Side-chain swaps in a minibinder against Cystatin-B

The target is Cystatin-B from Triplophysa: MSRPVGGYGEEIDLHSEIQGICEKVKPNVEKKADQKFHTFIPLSFIQQIVAGTNYIIKVYVGHAGADECIHVKVFQALSGNGGKLAVHGHQYPKTKADIITTF

The starting design is a 90-residue minibinder: MRERALELFRRIGELDPEARREELRSLADLLEGQQSEPIRSIRSAFRSVLESPEGEAEAEMERRLSGLHEEALSIMAFILRVVLEELKAQ

This is the structural model for those sequences.
């Protein structure tokens, strides 16, 4: 078990900005993970402020109550650059209880 | 946003009212560990609907939606859209 490091903050509950990010990156995450996720609900995230923001988001992807998540790393560019999103990595499968680690 | 969330909730029930109930139960359980006020309000809305008779589910959801602030409404509509798309894919 490890805490977030590398200039990331503490784990934060879902709020509306993160839901928007997840909606936009879902197709790319599915392509990279070679999975089709019918459920894709962010639960929490950690963030690192750089020239832009790196997020690592815990996303629930379980079906019928299954304990299944994916952790997704997303870079969001500064608003002056249009706030473009890039999926930089993922860790799958994970459980809801798995703590977000940096990657 | 309130009207959109209610429409999504109704459409889910039109597909499969029993599946709607099961999804709300799963979502309430999923959100149990969340501490933020928007999420607690959403979880409470799901629980209240689950405690209502099925024939009252939409009226109860409408009542609960009327009490949610904009951030909670946005998250609720997002979640309900996810549920609708999941059921349509079955």
């Amino acid at each position: 078990m490890s805490r977030p490091v590398g200039g990331y903050g503490e784990e934060i509950d879902l709020h509306s900005e993160i839901q928007g990010i997840c909606e936009k990156v879902k197709p790319n995450v599915e392509k990279k993970a070679d999975q089709k996720f019918h459920t894709f609900i962010p639960l929490s995230f950690i963030q690192q402020i750089v020239a832009g923001t790196n997020y690592i988001i815990k996303v629930y992807v379980g079906h019928a109550g299954a304990d299944e998540c994916i952790h997704v790393k997303v870079f969001q560019a500064l608003s002056g650059n249009g706030g473009k999103l890039a999926v930089h990595g993922h860790q799958y499968p994970k459980t809801k209880a798995d703590i977000i680690t940096t990657f | 946003m309130r009207e959109r969330a209610l429409e999504l909730f109704r459409r889910i029930g039109e597909l499969d009212p029993e599946a709607r109930r099961e999804e709300l139960r799963s979502l309430a359980d999923l959100l149990e560990g969340q501490q933020s006020e928007p999420i607690r309000s959403i979880r409470s809305a799901f629980r209240s609907v689950l405690e209502s008779p099925e024939g009252e589910a939409e009226a109860e959801m409408e009542r609960r939606l009327s009490g949610l602030h904009e951030e909670a409404l946005s998250i609720m509509a997002f979640i309900l859209r996810v549920v609708l798309e999941e059921l349509k894919a079955q």

The site spans a helix of the target (Ser16, Gln19, Glu23), its strands (Ile41, Pro42, Leu43, Tyr60) and loop residues including Asp13, Leu14, His38, Thr39, His63, Ala64, Gly65 and Lys96. The binder meets it with helix 2, the following loop and helix 5. All structures and binding outcomes here are computed predictions, not measurements.

Each mutant is made from, and compared with, the working design, meaning the best one so far. Swaps always refer to binder residues.

Q: What happens with S36K in the loop and I75K in helix 5?

A: Predicted binding is far weaker, and the model cannot place the binder reliably. Ser36 had touched target Asp13 and hydrogen-bonded to it through the backbone, while Ile75 lay against target Leu14 and Ser16. A charge beside nonpolar Leu14 could be costly, but neither swap can be blamed alone.

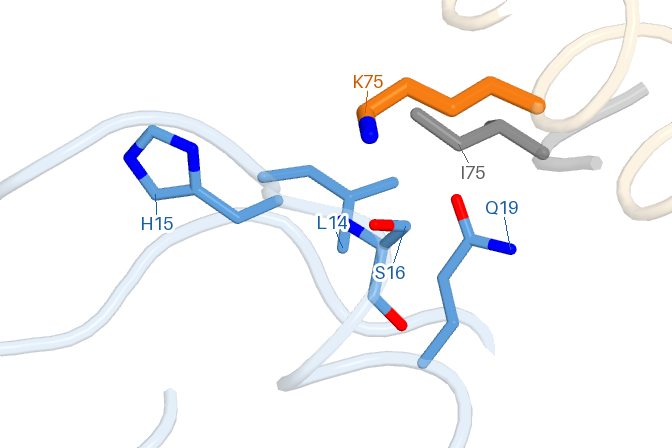
Close-up of I75K with target Leu14, His15, Ser16 and Gln19, showing the old side chain in gray, the new one in orange and target residues in blue. Only one of the repeated predictions is pictured each time, with dashes for its possible hydrogen bonds; the description keeps to bonds found in a majority of the models.

Q: How does E23W, in helix 2, compare?

A: It is predicted to bind far better and becomes the working design. The binder's Glu23 had no lasting contact, whereas tryptophan rests against target Thr39, Tyr60, His63 and Ala64. Its broad ring probably covers surface that was going unused. Binder Ser26 now engages target Ala64 and Gly65, and binder Gln34 bonds to the target's Leu14 backbone, though binder Glu86 loses its hydrogen bond to target Thr39.

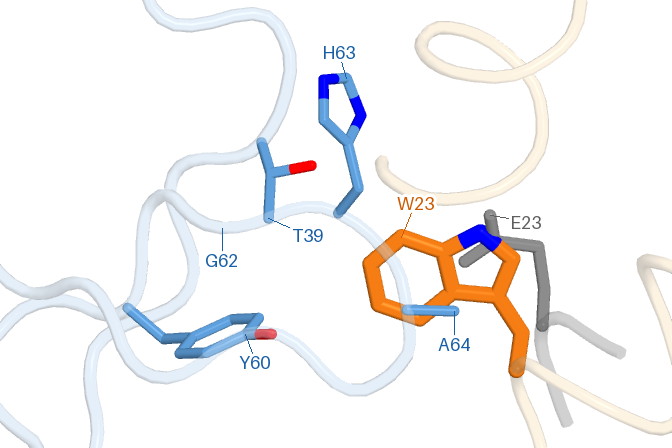
E23W with target Thr39, Tyr60, Gly62, His63 and Ala64.

Q: What does S26N do in the same helix?

A: Computed binding goes down. Serine sat against target Ala64 and hydrogen-bonded to the Gly65 backbone; asparagine only grazes them. Binder Trp23 also loses target Tyr60, His63 and Ala64, suggesting that a larger residue here unseats its neighbor.

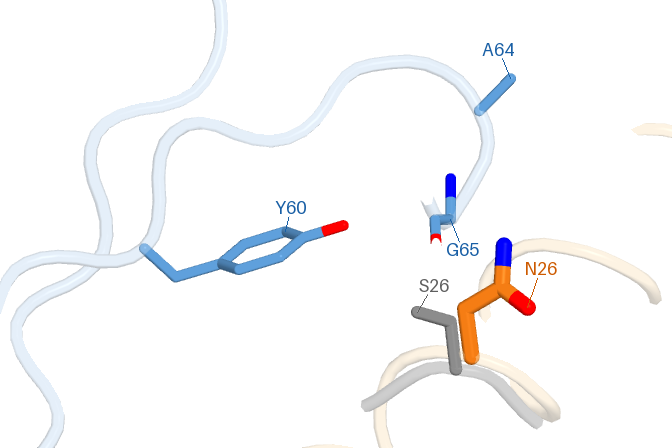
S26N with target Tyr60, Ala64 and Gly65.

Q: What about L30I in helix 2, together with S36K?

A: The mutant ranks lower. Isoleucine keeps target Leu43, Tyr60 and the backbone bond to Lys96, but no longer nestles against that lysine. Binder Lys36 hardly reaches target Asp13 despite their opposite charges, and binder Gln34 loses its bond to target Leu14. Either swap could be responsible.

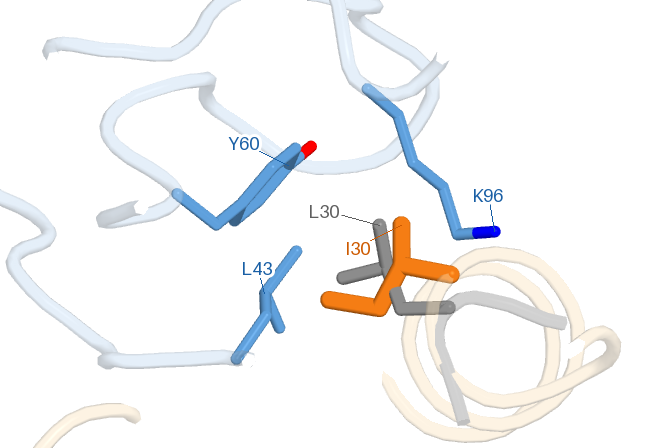
L30I with target Leu43, Tyr60 and Lys96.

Q: How does L30Y fare?

A: It is much less likely to bind, by the model. Tyrosine adds hydrogen bonds to target Tyr60 and the Ala66 backbone, but gives up leucine's contact with target Leu43. The ring may be too bulky to sit where leucine does.

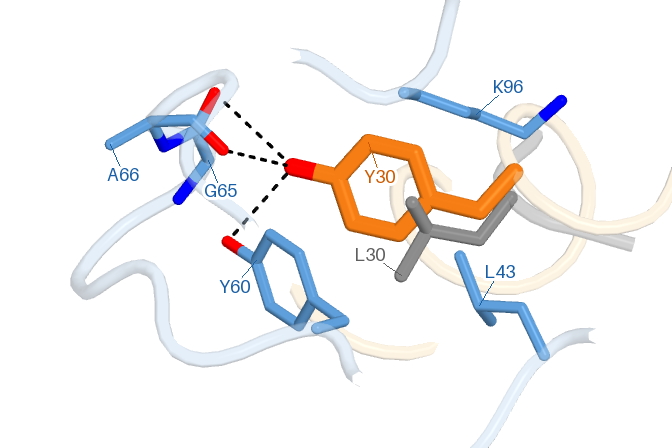
L30Y with target Leu43, Tyr60, Gly65, Ala66 and Lys96.

Q: What is the effect of R81L, in helix 5?

A: Predicted binding is weaker. Arginine formed a salt bridge with the target's Glu23, and leucine, shorter and uncharged, finds no regular partner. The missing charge pair is the likely cause.

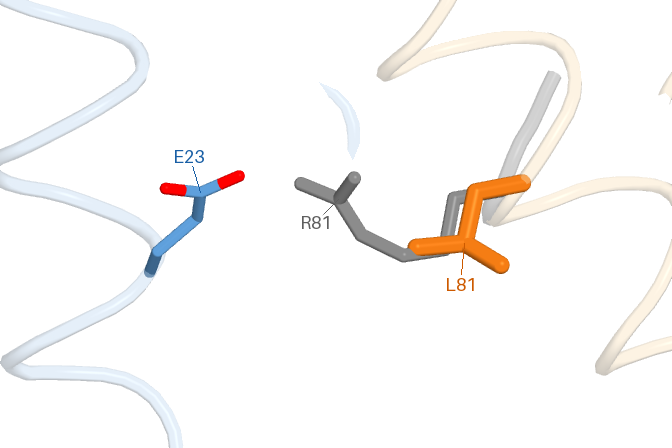
R81L with target Glu23.

Q: And E71H, earlier in that helix?

A: This mutant is predicted to bind worse. Glutamate lay against target Ser16 and hydrogen-bonded to its backbone, while histidine makes only faint contact. A carboxylate probably suits the backbone NH groups exposed near the start of a helix. The bond from binder Gln34 to target Leu14 also disappears.

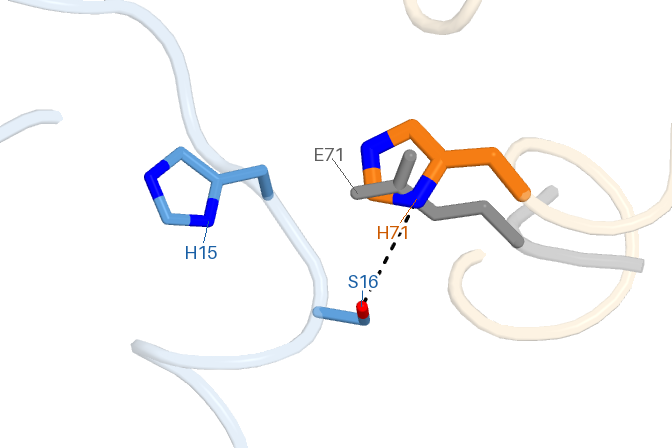
E71H with target His15 and Ser16.

Q: Where does L30F, in helix 2, rank?

A: It ranks far lower. No dependable complex emerges to compare with leucine's fit against target Leu43, Tyr60 and Lys96. Phenylalanine lacks tyrosine's hydroxyl, so their shared ring looks like the problem.

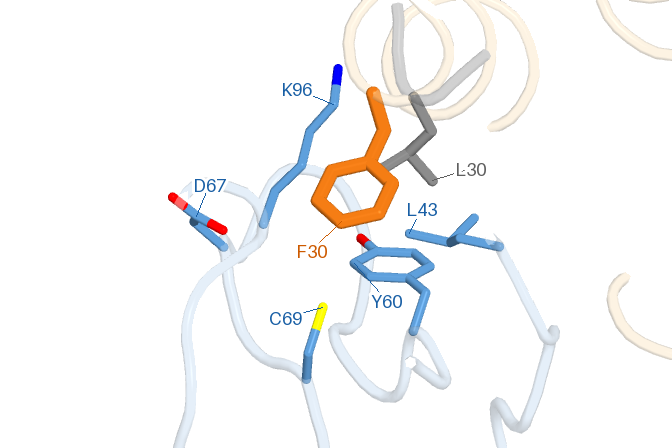
L30F with target Leu43, Tyr60, Asp67, Cys69 and Lys96.

Q: What follows from S36M in the loop?

A: Computed binding goes down. Methionine loses serine's close contact and backbone bond with target Asp13, and binder Gln34 lets go of target Leu14. Lysine showed the same pattern, so long side chains seem to disturb this loop.

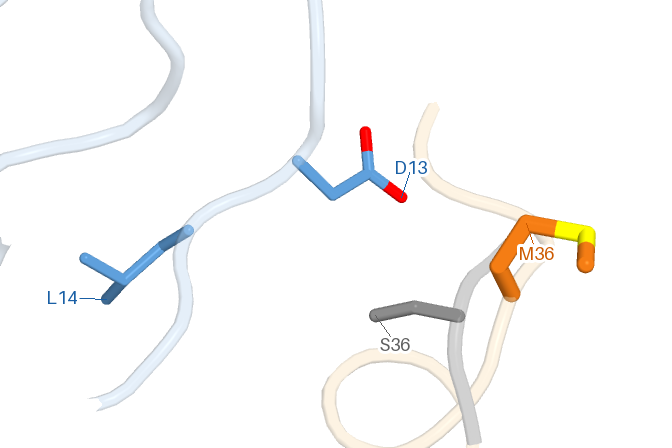
S36M with target Asp13 and Leu14.

Q: What do I39A in helix 3 and G67K in helix 4 do together?

A: The mutant is more likely to bind, by the model, and both swaps enter the working design. Alanine touches target Leu14 as isoleucine did, and binder position 67 has no stable target contact before or after. Binder Ile75 gains contact with Leu14, and binder Ser36 bonds to its backbone. Alanine may let Leu14 settle closer, and lysine favors a helix more than glycine does, but their contributions cannot be separated.

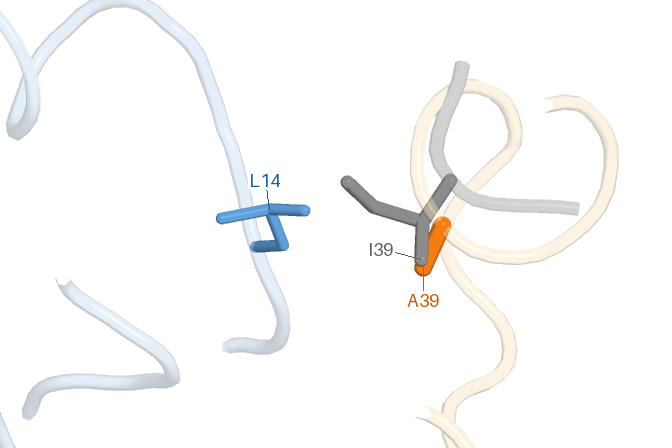
I39A with target Leu14.

Q: How does L30N, in helix 2, perform?

A: It is predicted to bind worse. Asparagine still touches target Leu43, Tyr60 and Lys96, and adds a hydrogen bond to Lys96, so the contacts alone do not explain the drop. Burying a polar amide against Leu43 and Tyr60 may cost more than the bond repays.

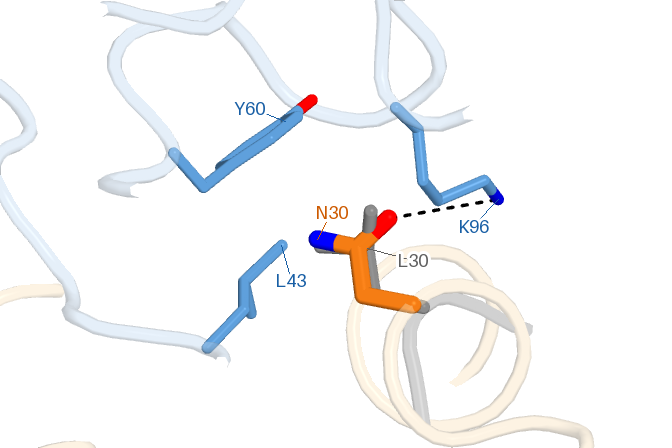
L30N with target Leu43, Tyr60 and Lys96.

Q: What happens with S26D, also in helix 2?

A: Predicted binding is much weaker. Like asparagine, aspartate only skims target Ala64 and Gly65, and binder Trp23 again loses target Tyr60, His63 and Ala64. Binder Leu30 and Glu32 gain backbone bonds to target Lys96, evidently too little to compensate. Size probably hurts in both Ser26 mutants, with charge adding a penalty here.

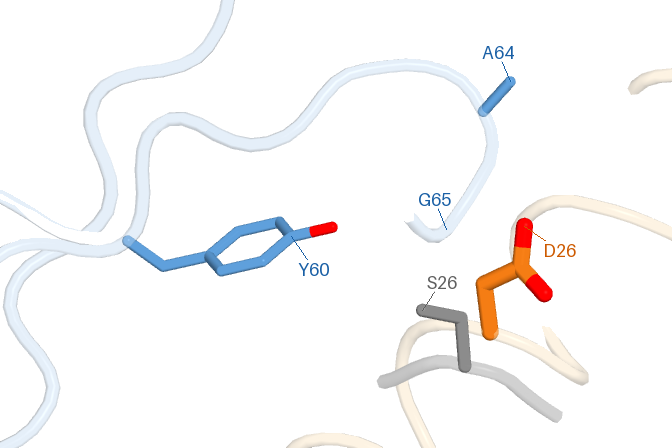
S26D with target Tyr60, Ala64 and Gly65.

Q: How about L27R in helix 2 with Q35F in the loop?

A: Computed binding falls sharply, and the binder's placement becomes uncertain. Leu27 had brushed target Ile41, and Gln35 had bonded to target Asp13 through its backbone. Arginine may be unwelcome beside nonpolar Ile41, but the swaps are not tested apart.

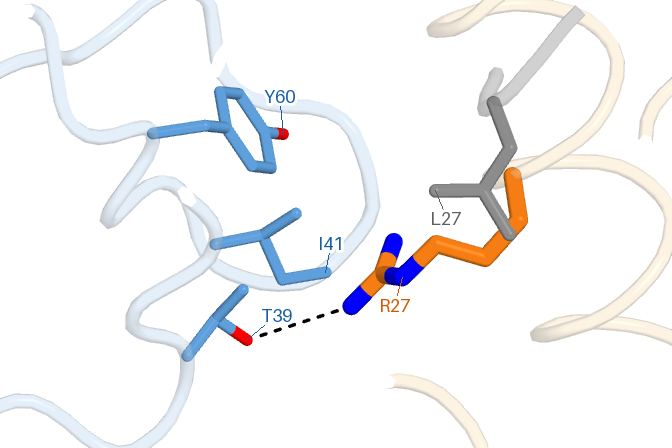
L27R with target Thr39, Ile41 and Tyr60.

Q: What does S74E do in helix 5?

A: Predicted binding is about the same, and the swap is not kept. Serine by now only grazes target Gln19, and glutamate is similarly loose against Ser16 and Gln19. The position appears peripheral.

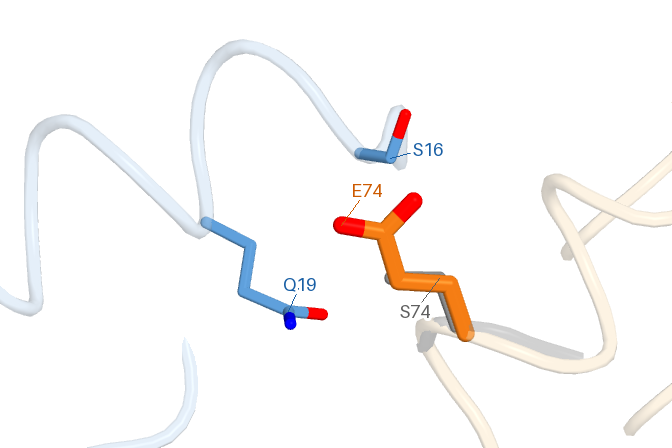
S74E with target Ser16 and Gln19.

Q: And E86I, toward the end of that helix?

A: The mutant ranks about level, so glutamate stays. Isoleucine turns faint contacts with target His38 and Thr39 into closer ones. However, binder Val82 loses target Thr39 and binder Ser36 loses its bond to target Leu14, which may cancel the gain.

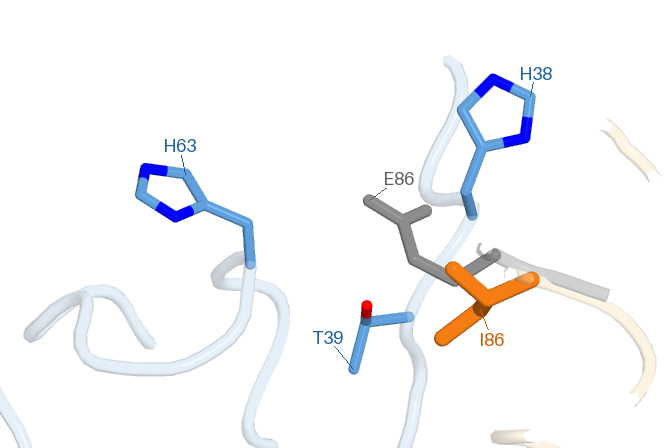
E86I with target His38, Thr39 and His63.

Q: How does F78Y, in the middle of helix 5, compare?

A: Computed binding hardly moves. Phenylalanine lay against target Gln19, Glu23 and Pro42. Tyrosine trades Pro42 for a hydrogen bond to the target's Phe40 backbone, apparently an even exchange.

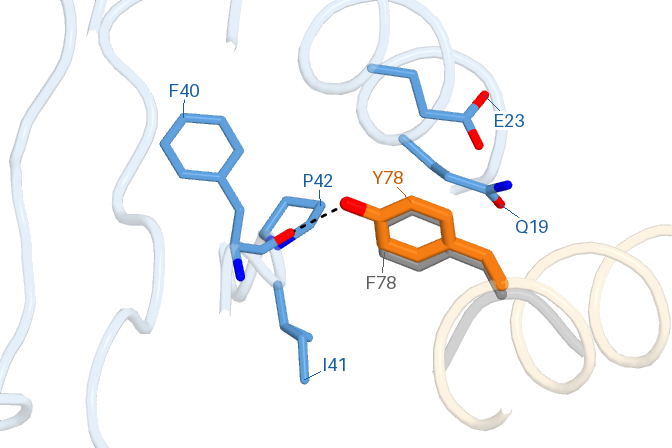
F78Y with target Gln19, Glu23, Phe40, Ile41 and Pro42.

Q: What about F78V?

A: It is about as likely to bind, by the model. Valine loses target Glu23 and Pro42 and scarcely reaches Gln19. The ring's contacts therefore seem to contribute less than their extent suggests.

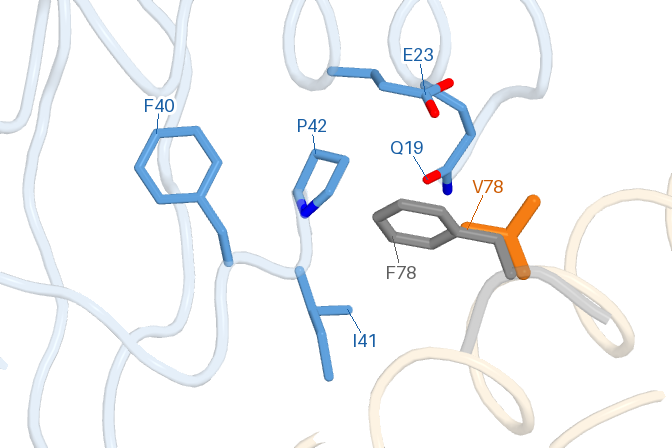
F78V with target Gln19, Glu23, Phe40, Ile41 and Pro42.

Q: What results from S74G and F78I together in helix 5?

A: Predicted binding is again essentially unchanged, and the working design keeps Ser74 and Phe78. Glycine drops serine's faint contact with target Gln19, while Ile78 retains only Gln19, which binder Ile75 now touches too. Both positions appear tolerant.

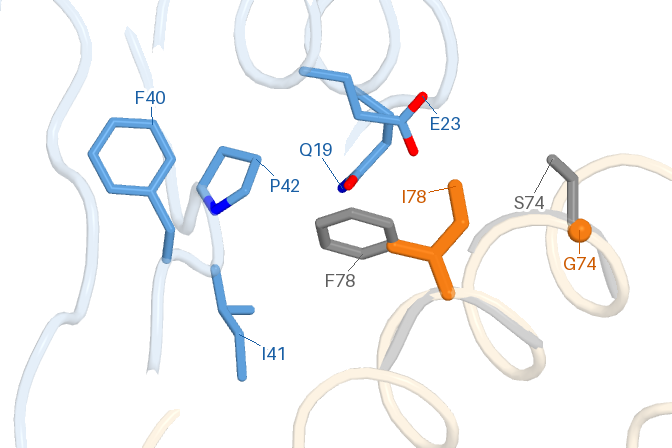
S74G and F78I with target Gln19, Glu23, Phe40, Ile41 and Pro42.

Q: What is the effect of Q34F, in the loop?

A: The mutant is predicted to bind better and becomes the working design. Glutamine touched target Asp13 and hydrogen-bonded to the backbones of Leu14 and Leu43. Phenylalanine gives up those bonds and lies against Asp13, Leu43 and Lys96, plausibly extending the nonpolar patch beside binder Leu30. Binder Leu30 and Glu32 gain backbone bonds to target Lys96, and binder Ser36 shifts its bond from the target's Leu14 backbone to that of Asp13.

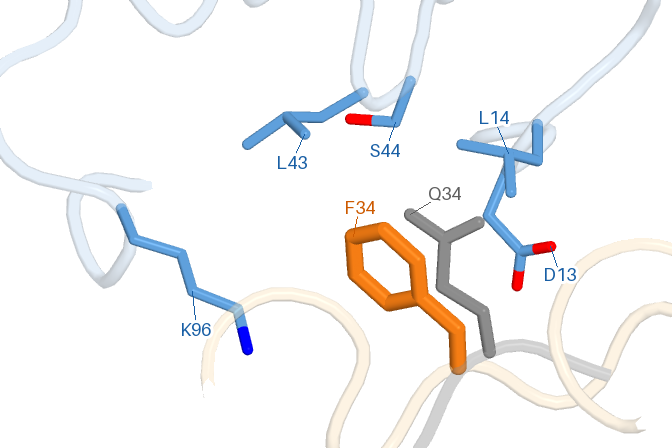
Q34F with target Asp13, Leu14, Leu43, Ser44 and Lys96.

The best design overall carries E23W, Q34F, I39A and G67K. It is predicted to bind far better than the start, with a confidently modelled interface.

Its sequence is: MRERALELFRRIGELDPEARREWLRSLADLLEGFQSEPARSIRSAFRSVLESPEGEAEAEMERRLSKLHEEALSIMAFILRVVLEELKAQ

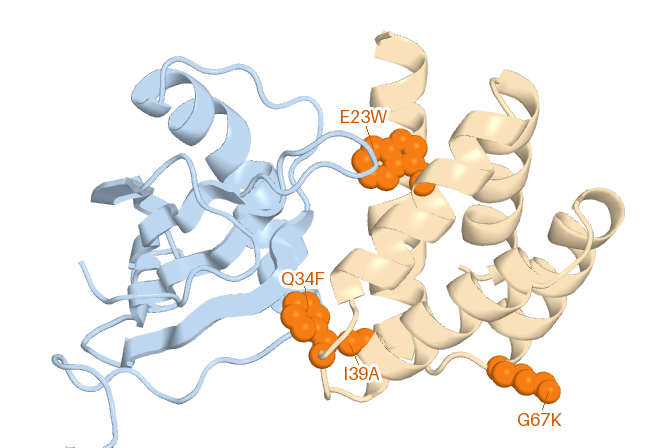
The final complex, with the target in pale blue, the binder in pale orange and the side chains that differ from the start as orange spheres.

For this target, the predictions favor a large aromatic at binder position 23, against target Thr39, Tyr60, His63 and Ala64, with a small serine at 26 beside it. Around target Leu43 and Lys96 they favor leucine at binder position 30 and phenylalanine at 34. The preferred polar anchors are binder Ser36 at target Asp13, binder Glu71 at target Ser16 and binder Arg81 at target Glu23. Binder Ala39 and Ile75 provide nonpolar cover for target Leu14, although Ala39 is supported only together with Lys67, and Ile75 is never varied alone. Binder positions 74, 78 and 86 tolerate the swaps tried.

The predictions argue against larger or charged residues at binder position 26, rings or a polar amide at 30, long side chains at 36, and removing the acid at 71 or the positive charge at 81. Paired swaps also cast doubt on positive charges at 27 and 75. An added hydrogen bond does not by itself raise predicted binding, and here seems to matter less than a side chain whose size and polarity fit its surroundings.